An aspartate at the head of an Asp-Thr-Gly-Ala-Thr-Thr loop is the most distinctive residue of this site on the target, a Rubritalea protein annotated as an ATP-dependent zinc protease (the sequence may cover just one domain).

Target: MIRHRLLSTLFLSGFCIAPPSMAEEVETANEVITMGEVEAIGIVEARWHYPARIDTGATTSSIHAEKVEAFERDGEDWVRFELVNPQEKGKAKVLEKRVVRVAEIKRHGAESQKRYVVKLKARFAGREPVLEFSLADRSGYTYPLLVGRNLLRGAVVVDVSQKEVLKVKPFKKGGKK

The starting binder was a 67-residue miniprotein: QKPYKVIITKDGKEVKVIEVVSYNSVEVDGVEYEIFNNGNDVEVEVSNIDVDFDVKQISDDEVEVEI

Here is the predicted structure of the unmutated complex.
């Protein structure tokens, strides 16, 4: 009886049974996921999966956004923008998010451009981390979402010989609940 | 594609020279400057807030980044 329950109660309570195994559990958190060069990545705020290029050369992930407008709310910098998805023609999701930081892009002979970085919740491989996304004009690119190292760090291996290997967990249909 | 010579200057002094065939980056005073050779020009992106810098074409294959 007592052996089976380890917590037996009382006798083992004084020994604080957990310590070594707790440390080992932390180490097992380094599981590795394999991704292909293209995956469907969910954006929870939009309730859409995006076709995404997986790019180990990019530091920060970026997402196609339109009608990007900065504003102030309660003394903080915010940005309003529209998310669109080539798989959902004619639909747009308007979001307002706090600006995490601003990137500047310059080239000779052109006006400086600003690119706002916001936090969005991604969905992939049974996980929903909050990650930073740069709001960019990706209308000239095949994929509206580029996944960079901030998503891939420490837990992902990219196999460029594969595509769409992740299982996709759909979002529930929105609306009348 | 023709490489660009990229010269990084700070306060009028050269601090680094790099070659960019397609992409390179350099860190100066804790700021990362990402440099893209697009074939026709060079784009410089800084992800840190409000960093003042400028990009000047010096010759057909040479660009200065002024910090």
């Amino acid at each position: 009886m007592i052996r089976h329950r380890l917590l037996s109660t009382l006798f083992l309570s004084g020994f604080c049974i957990a310590p070594p195994s707790m440390a080992e559990e932390v180490e097992t958190a380094n599981e590795v996921i394999t991704m292909g060069e293209v995956e469907a990545i969910g954006i929870v705020e939009a309730r859409w999966h995006y076709p995404a290029r997986i790019d180990t050369g990019a530091t920060t992930s970026s997402i196609h956004a339109e009608k990007v407008e900065a504003f102030e709310r309660d003394g903080e910098d915010w940005v309003r923008f529209e998310l669109v998805n080539p798989q959902e023609k004619g639909k747009a999701k308007v979001l307002e998010k706090r600006v995490v930081r601003v990137a500047e892009i310059k080239r000779h002979g052109a006006e400086s451009q600003k690119r706002y970085v916001v936090k969005l919740k991604a969905r992939f491989a049974g996980r929903e981390p909050v990650l930073e996304f740069s709001l960019a004009d990706r209308s000239g690119y095949t994929y509206p979402l580029l996944v960079g190292r901030n998503l891939l760090r420490g837990a992902v291996v990219v196999d460029v010989s594969q595509k769409e290997v992740l299982k996709v967990k759909p979002f529930k249909k929105g609306g009348k609940k | 594609q023709k490489p660009y010579k990229v010269i990084i200057t700070k306060d009028g002094k050269e601090v680094k020279v790099i070659e960019v065939v397609s992409y390179n980056s350099v860190e100066v005073d804790g700021v990362e400057y990402e440099i893209f050779n697009n074939g026709n020009d060079v784009e410089v992106e800084v992800s840190n807030i409000d960093v003042d810098f400028d990009v000047k074409q010096i010759s057909d294959d040479e660009v200065e980044v002024e910090i």

Every structure and outcome here reflects how a prediction saw the interface, and none was measured at the bench. Each mutant was built on the best design so far, which I call the template. The starting design could not be placed on the target with any confidence.

## Mutant 1: Lys56Asp/Gln57Ile

In terms of predicted binding, Lys56Asp/Gln57Ile was a step backward from the template. The mutations reversed a charge and replaced an amide with a branched hydrocarbon, both in the binder's sixth strand. Neither version docked convincingly, so no contacts could explain the drop, and the template stayed.

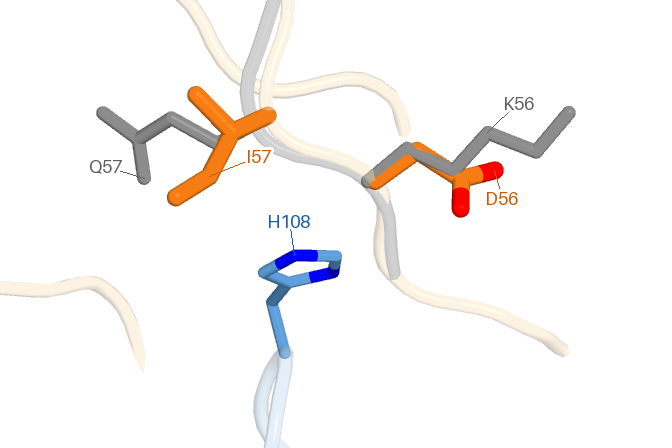
Lys56Asp/Gln57Ile near target His108, with the old binder laid onto the new pose; old side chains are gray, new ones orange and target residues blue. Each close-up shows one of several predicted models, with close polar atoms joined by dashes; some don't hold up in repeat predictions, and the text doesn't count them.

## Mutant 2: Glu34Pro/Ile49Val

With Glu34Pro/Ile49Val included, the binder was predicted to underperform the template. Proline removes a backbone NH and usually sits poorly in a strand, here the binder's fourth, while Ile49Val trimmed a loop side chain. With still no reliable pose, I could not blame either one. Both were dropped.

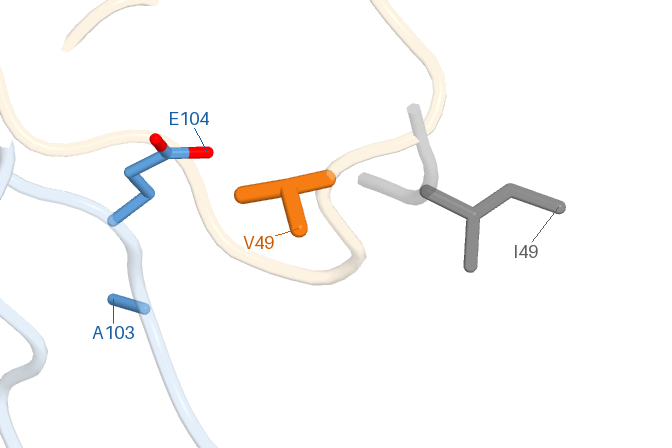
Ile49Val near target Ala103 and Glu104, with the old binder laid onto the new pose.

## Mutant 3: Tyr23Ser

Once Tyr23Ser was in the sequence, predicted affinity was far higher, and the binder settled into a defined pose. Ser23, in its third strand, hydrogen bonded to target Asp55 and to the backbone of Gly57 and Ala58. A small hydroxyl side chain can nestle against such a loop, where a tyrosine ring was probably too bulky. This mutant became the template.

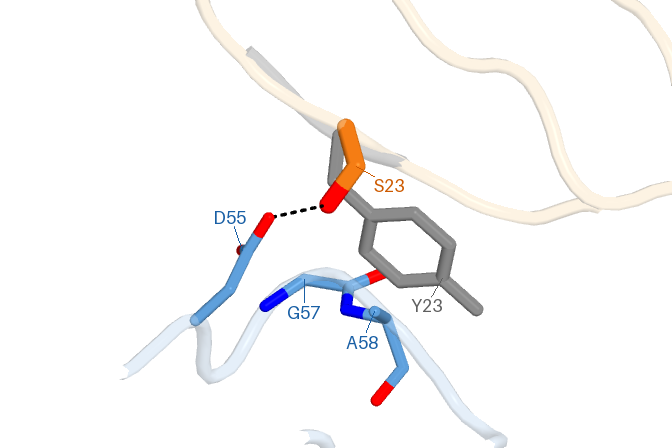
Tyr23Ser with target Asp55, Gly57 and Ala58, the old binder laid onto the new pose.

## Mutant 4: Phe36His/Phe53Trp

For modelled binding, Phe36His/Phe53Trp was an improvement over the template. In a binder loop, Phe53 had only rested against target Lys106. Trp53 lay against both Glu104 and Lys106, hydrogen bonded to Glu104 and made a backbone hydrogen bond to Lys106. Indole offers a broader face and an NH donor, which plausibly suited this pair.

His36, in the fourth strand, grazed target Ala58 and Tyr141 as Phe36 had, but no longer reached Leu146. Binder Asn24 gained a main-chain bond with target Gly57, while Ser23 lost its bond to Ala58. The credit could not be divided, and both mutations were carried forward.

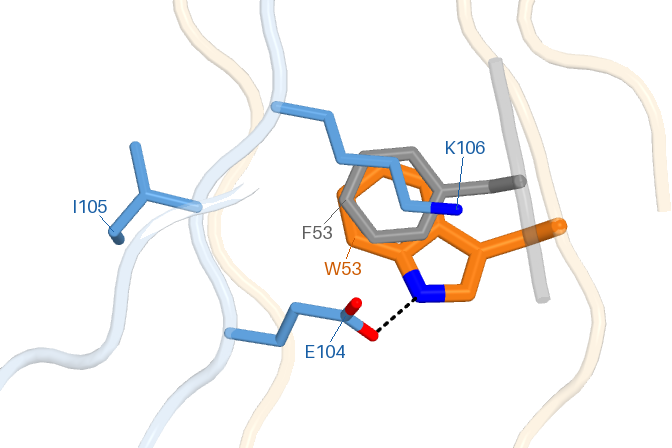
Phe53Trp with target Glu104, Ile105 and Lys106.

## Mutant 5: Asp41His/Trp53Asp

Carrying Asp41His/Trp53Asp, the binder was expected to fall far short of the template. Asp53 formed a salt bridge with target Lys106 and kept the backbone bond, but lost contact with Glu104. His41, in a binder loop, leaned on target Arg107, which Asp41 had only brushed. My reading is that these gains could not replace the indole, especially with a carboxylate now near Glu104, though the mutations were not separated. The template stayed.

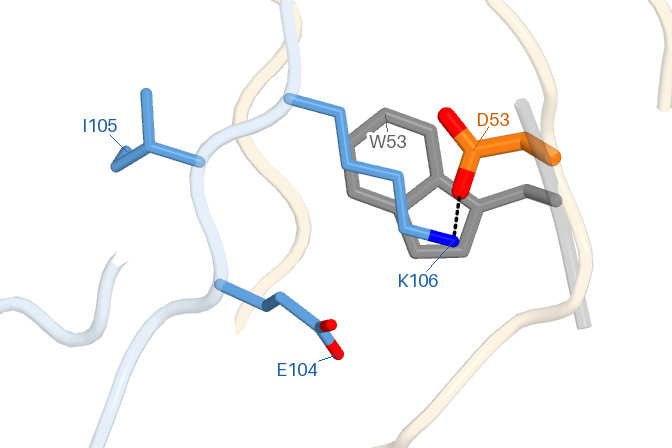
Trp53Asp with target Glu104, Ile105 and Lys106.

## Mutant 6: Glu45Met/Ser47Asp

With Glu45Met/Ser47Asp in place, computed affinity was far lower, and the binder no longer docked reliably. In the template, Glu45 in the fifth strand had covered target Ala103 and Ile105 and formed a salt bridge with Arg115, while Ser47 in the following loop hydrogen bonded to Arg101. Methionine could not make that bridge, and aspartate swapped a hydroxyl for a charge. This mutant alone could not show which mattered, and it was discarded.

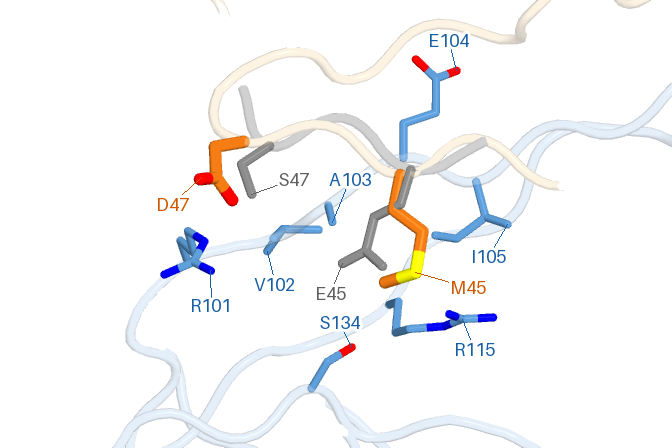
Glu45Met/Ser47Asp laid onto the earlier design's pose, near target Arg101, Ala103, Ile105 and Arg115.

## Mutant 7: Gln1Met/Glu45Met

As far as predicted binding went, Gln1Met/Glu45Met was a step up from the template. Binder position 1 had no lasting target contact as either residue. Met45 gave up the bridge to target Arg115 but still covered Ala103 and Ile105, a nonpolar patch that should suit a flexible, uncharged side chain. Elsewhere, binder Glu34 gained a hydrogen bond to the backbone of target Thr60.

Met45 seemed the likelier contributor, although it was not tested alone. Its being tolerated here also pointed to Ser47Asp as the trouble in mutant 6. Both methionines joined the template.

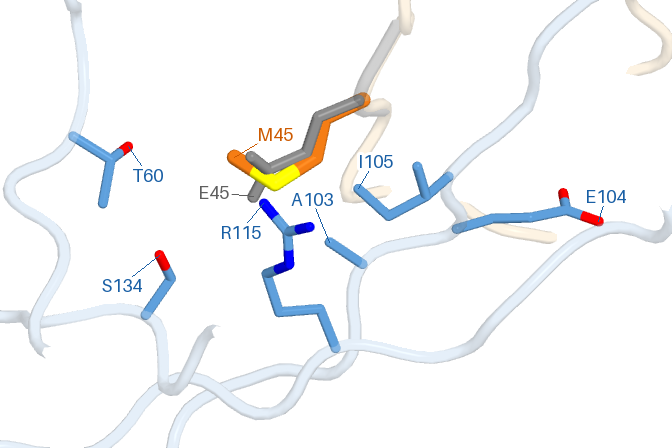
Glu45Met with target Ala103, Ile105, Arg115 and nearby residues.

## Mutant 8: Ser22Gly/Met45Ile

As long as Ser22Gly/Met45Ile was included, the binder was predicted to trail the template badly. Ser22, in a binder loop, had lightly touched target Arg53 and Asp55, whereas Gly22 held nothing steadily. Ile45 kept target Ile105 but missed Ala103, perhaps because it is shorter than methionine. Binder Ser25, Glu32 and Glu34 also lost contacts at target Thr59 and Thr60. Either a looser loop or poorer coverage could have been responsible, and neither mutation was kept.

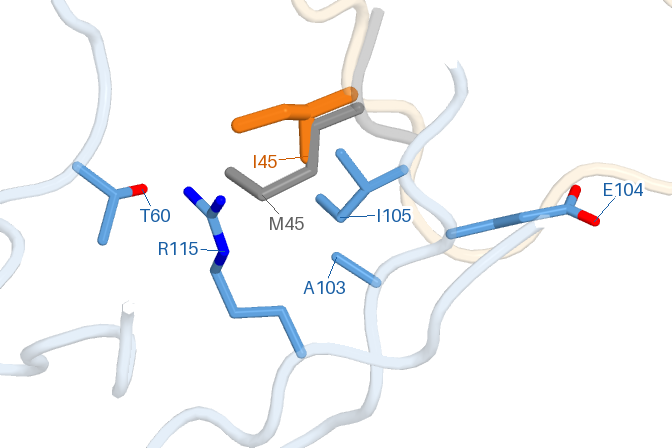
Met45Ile with target Ala103, Ile105 and surrounding residues.

## Mutant 9: Asn38Glu/Ser47Asp

Once Asn38Glu/Ser47Asp went in, expected affinity dropped steeply, and the pose became uncertain. Asn38, in a binder loop, had only skimmed target Tyr141, while Ser47 had touched and hydrogen bonded to Arg101. Aspartate beside arginine looks attractive on paper, yet both mutants containing Asp47 lost their pose. I suspected the spot needed serine's size or geometry, though Glu38 may have contributed. The template was unchanged.

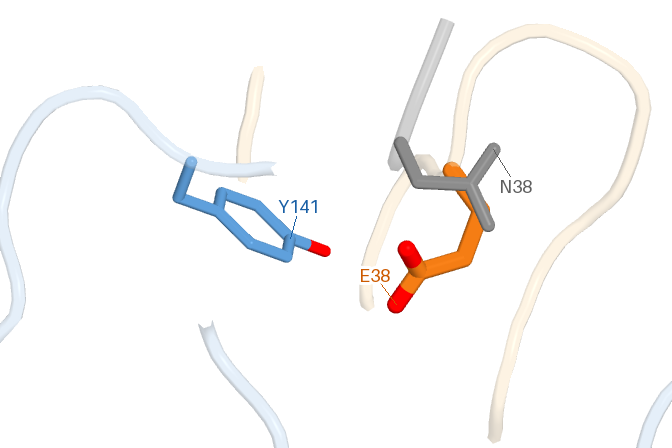
Asn38Glu near target Tyr141, with the mutant laid onto the earlier design's pose.

## Mutant 10: Ser22Arg/Gln57Asn

In terms of computed binding, Ser22Arg/Gln57Asn improved on the template. Arg22 lay against target Arg53 and Asp55, which serine had hardly reached. That put two positive charges close together, but arginines can stack, and the neighboring aspartate may have eased the repulsion. Asn57 kept the same contact and backbone hydrogen bond with target His108 as Gln57, and binder His36 settled against target Ala58. The visible change was mostly at position 22, though the pair was only tested together. Both were kept.

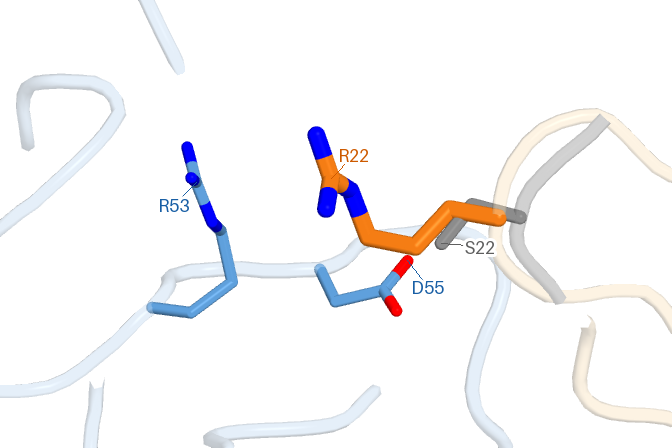
Ser22Arg with target Arg53 and Asp55.

## Mutant 11: Ser23Thr/Glu43Ile

With Ser23Thr/Glu43Ile on board, the binder was expected to do worse than the template. Thr23 reproduced serine's contacts with target Asp55, Gly57 and Ala58, but binder Asn24 lost its bond to Gly57 and Ser25 its bond to Thr59. In the fifth strand, Ile43 kept target Ile105 and added Arg107, but gave up Glu43's salt bridge with Arg115.

The extra methyl may have nudged the third strand, or the missing bridge may have mattered more. New contacts from binder Glu34 to target Ala58 and Thr59 did not compensate, and the template stayed.

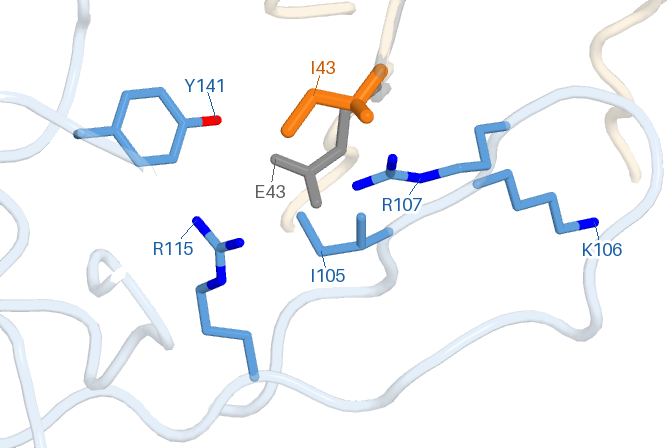
Glu43Ile with target Ile105, Arg107, Arg115 and nearby residues.

## Mutant 12: Glu34Arg/Glu43Arg

After Glu34Arg/Glu43Arg, modelled affinity was much lower, with no trustworthy pose left. Glu34 had rested on target Thr59 and hydrogen bonded to both the side chain and backbone of Thr60. Glu43 had touched Ile105 and paired with Arg115. Arginine cannot stand in as a hydrogen bond acceptor, and at position 43 it would face a like charge, so either reversal could have been costly. Both were rejected.

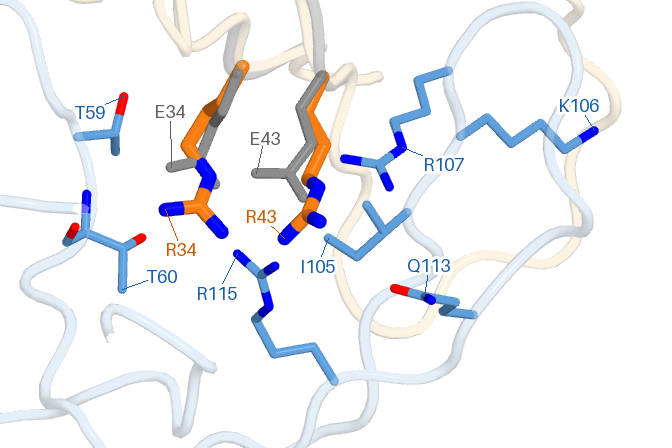
Glu34Arg/Glu43Arg laid onto the earlier design's pose, near target Thr59, Thr60, Ile105 and Arg115.

## Mutant 13: Glu34Val

For predicted binding, Glu34Val was a long step backward from the template. Val34 only grazed target Thr59 and lost glutamate's hydrogen bonds to Thr60. Binder Arg22 also came away from target Arg53 and Asp55, and Ser23 from Gly57, although Asn38 gained a bond to Tyr141. As a single mutation, this was good evidence that Glu34 mattered, probably because its reach and carboxylate anchored the binder along the loop. Glutamate stayed.

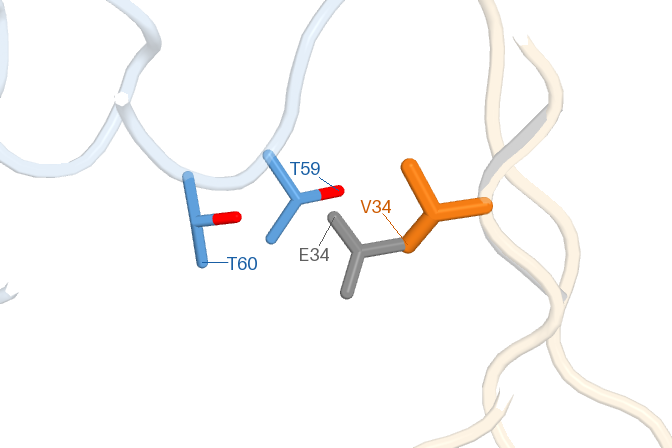
Glu34Val with target Thr59 and Thr60.

## Mutant 14: Trp53Leu/Val55Ile

As long as it carried Trp53Leu/Val55Ile, the binder was computed to lag far behind the template. Leu53 still touched target Lys106 but lost the backbone bond there and all contact with Glu104. Ile55, in the sixth strand, kept valine's contacts with target Lys106 and Arg107 and added a contact and backbone bond with His108, while binder Asn57 lost its own bond to that histidine. Losing the indole looked the likelier cause, in line with mutant 5. Neither mutation was adopted.

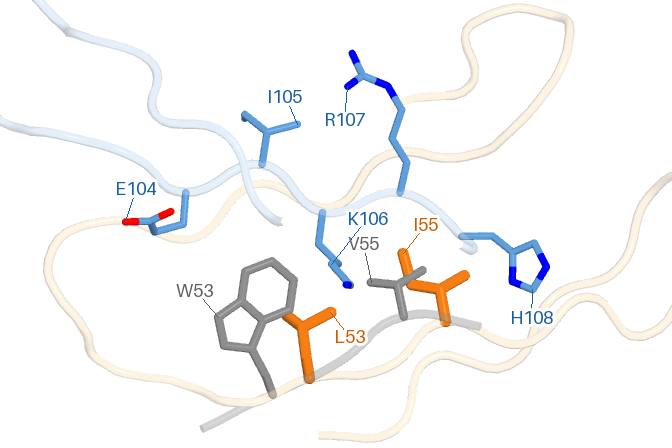
Trp53Leu/Val55Ile along the target stretch from Glu104 to His108.

## Mutant 15: Glu32Phe/Trp53Gly

Once Glu32Phe/Trp53Gly was introduced, predicted affinity fell sharply, and the binder could not be placed with confidence. Glu32, in the fourth strand, had touched and hydrogen bonded to target Thr59, and a phenyl ring could not supply that bond. Gly53 left no side chain to cover target Glu104 and Lys106. Since both ends of the interface changed at once, the blame could not be assigned. The template stood.

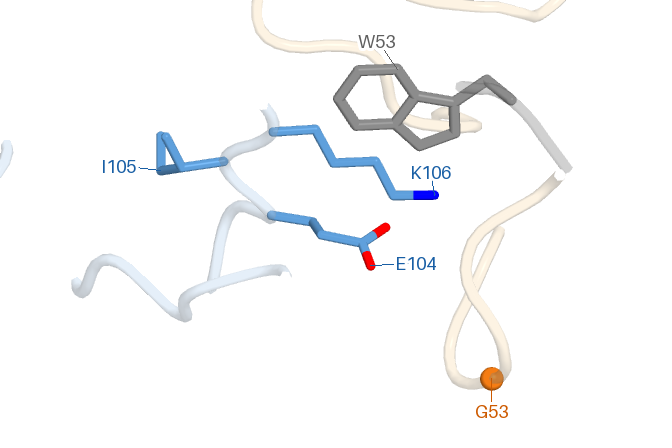
Trp53Gly laid onto the earlier design's pose, near target Glu104, Ile105 and Lys106.

## Mutant 16: Glu32Ala/Val46Ile

In modelled binding, Glu32Ala/Val46Ile was a step down from the template. Ala32 lost glutamate's contact and hydrogen bond with target Thr59. Ile46, in the fifth strand, kept valine's main-chain bond with target Glu104, and binder Ser47 and Asn48 picked up contacts along Arg101 to Ala103. The loss at Thr59 was the most apparent cost, though it was not isolated. Both mutations were dropped.

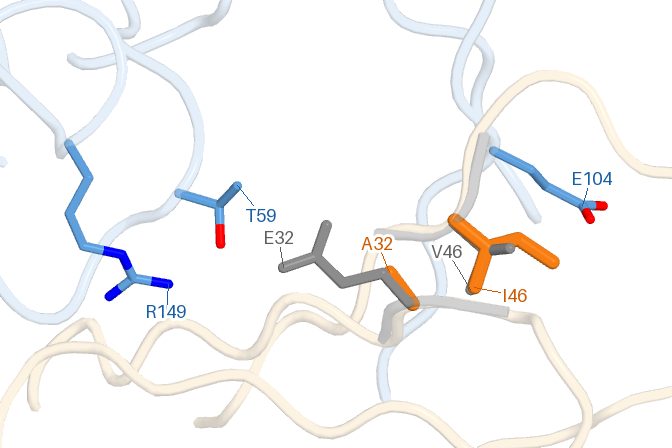
Glu32Ala/Val46Ile with target Thr59, Glu104 and Arg149.

## What this target wants

The best design was mutant 10, which had a confident interface and was predicted to bind far better than the start. It carried Gln1Met/Ser22Arg/Tyr23Ser/Phe36His/Glu45Met/Phe53Trp/Gln57Asn.

Final sequence: MKPYKVIITKDGKEVKVIEVVRSNSVEVDGVEYEIHNNGNDVEVMVSNIDVDWDVKNISDDEVEVEI

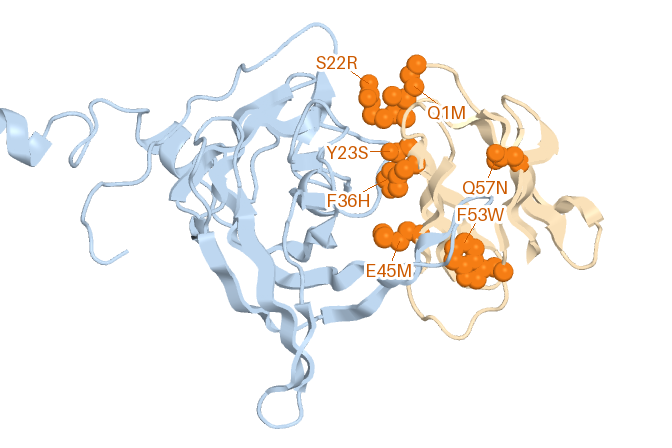
The whole final complex, with the target pale blue, the binder pale orange and side chains that differ from the start as orange spheres.

Along the target loop from Asp55 to Thr60, the predictions favored polar side chains of the right length. The clearest cases were a small hydroxyl at binder position 23, bonding to Asp55, and a glutamate at 34, bonding to Thr60. Binder Glu32 and Ser25 at Thr59, and Arg22 over Arg53 and Asp55, supported them.

Along the target stretch from Arg101 to His108, they favored strand pairing, with binder Val44 and Val46 bonded through the main chain to Lys106 and Glu104. Around that, the preferred designs had methionine at 45 over Ala103 and Ile105, tryptophan at 53 across Glu104 and Lys106, an acid at 43 for Arg115 and serine at 47 for Arg101. These preferences came from paired mutations and were less certain.

The predictions argued against a bulky ring at binder position 23, replacing the glutamates at 32, 34 or 43, shrinking Trp53, and putting aspartate at 47 merely because an arginine was nearby.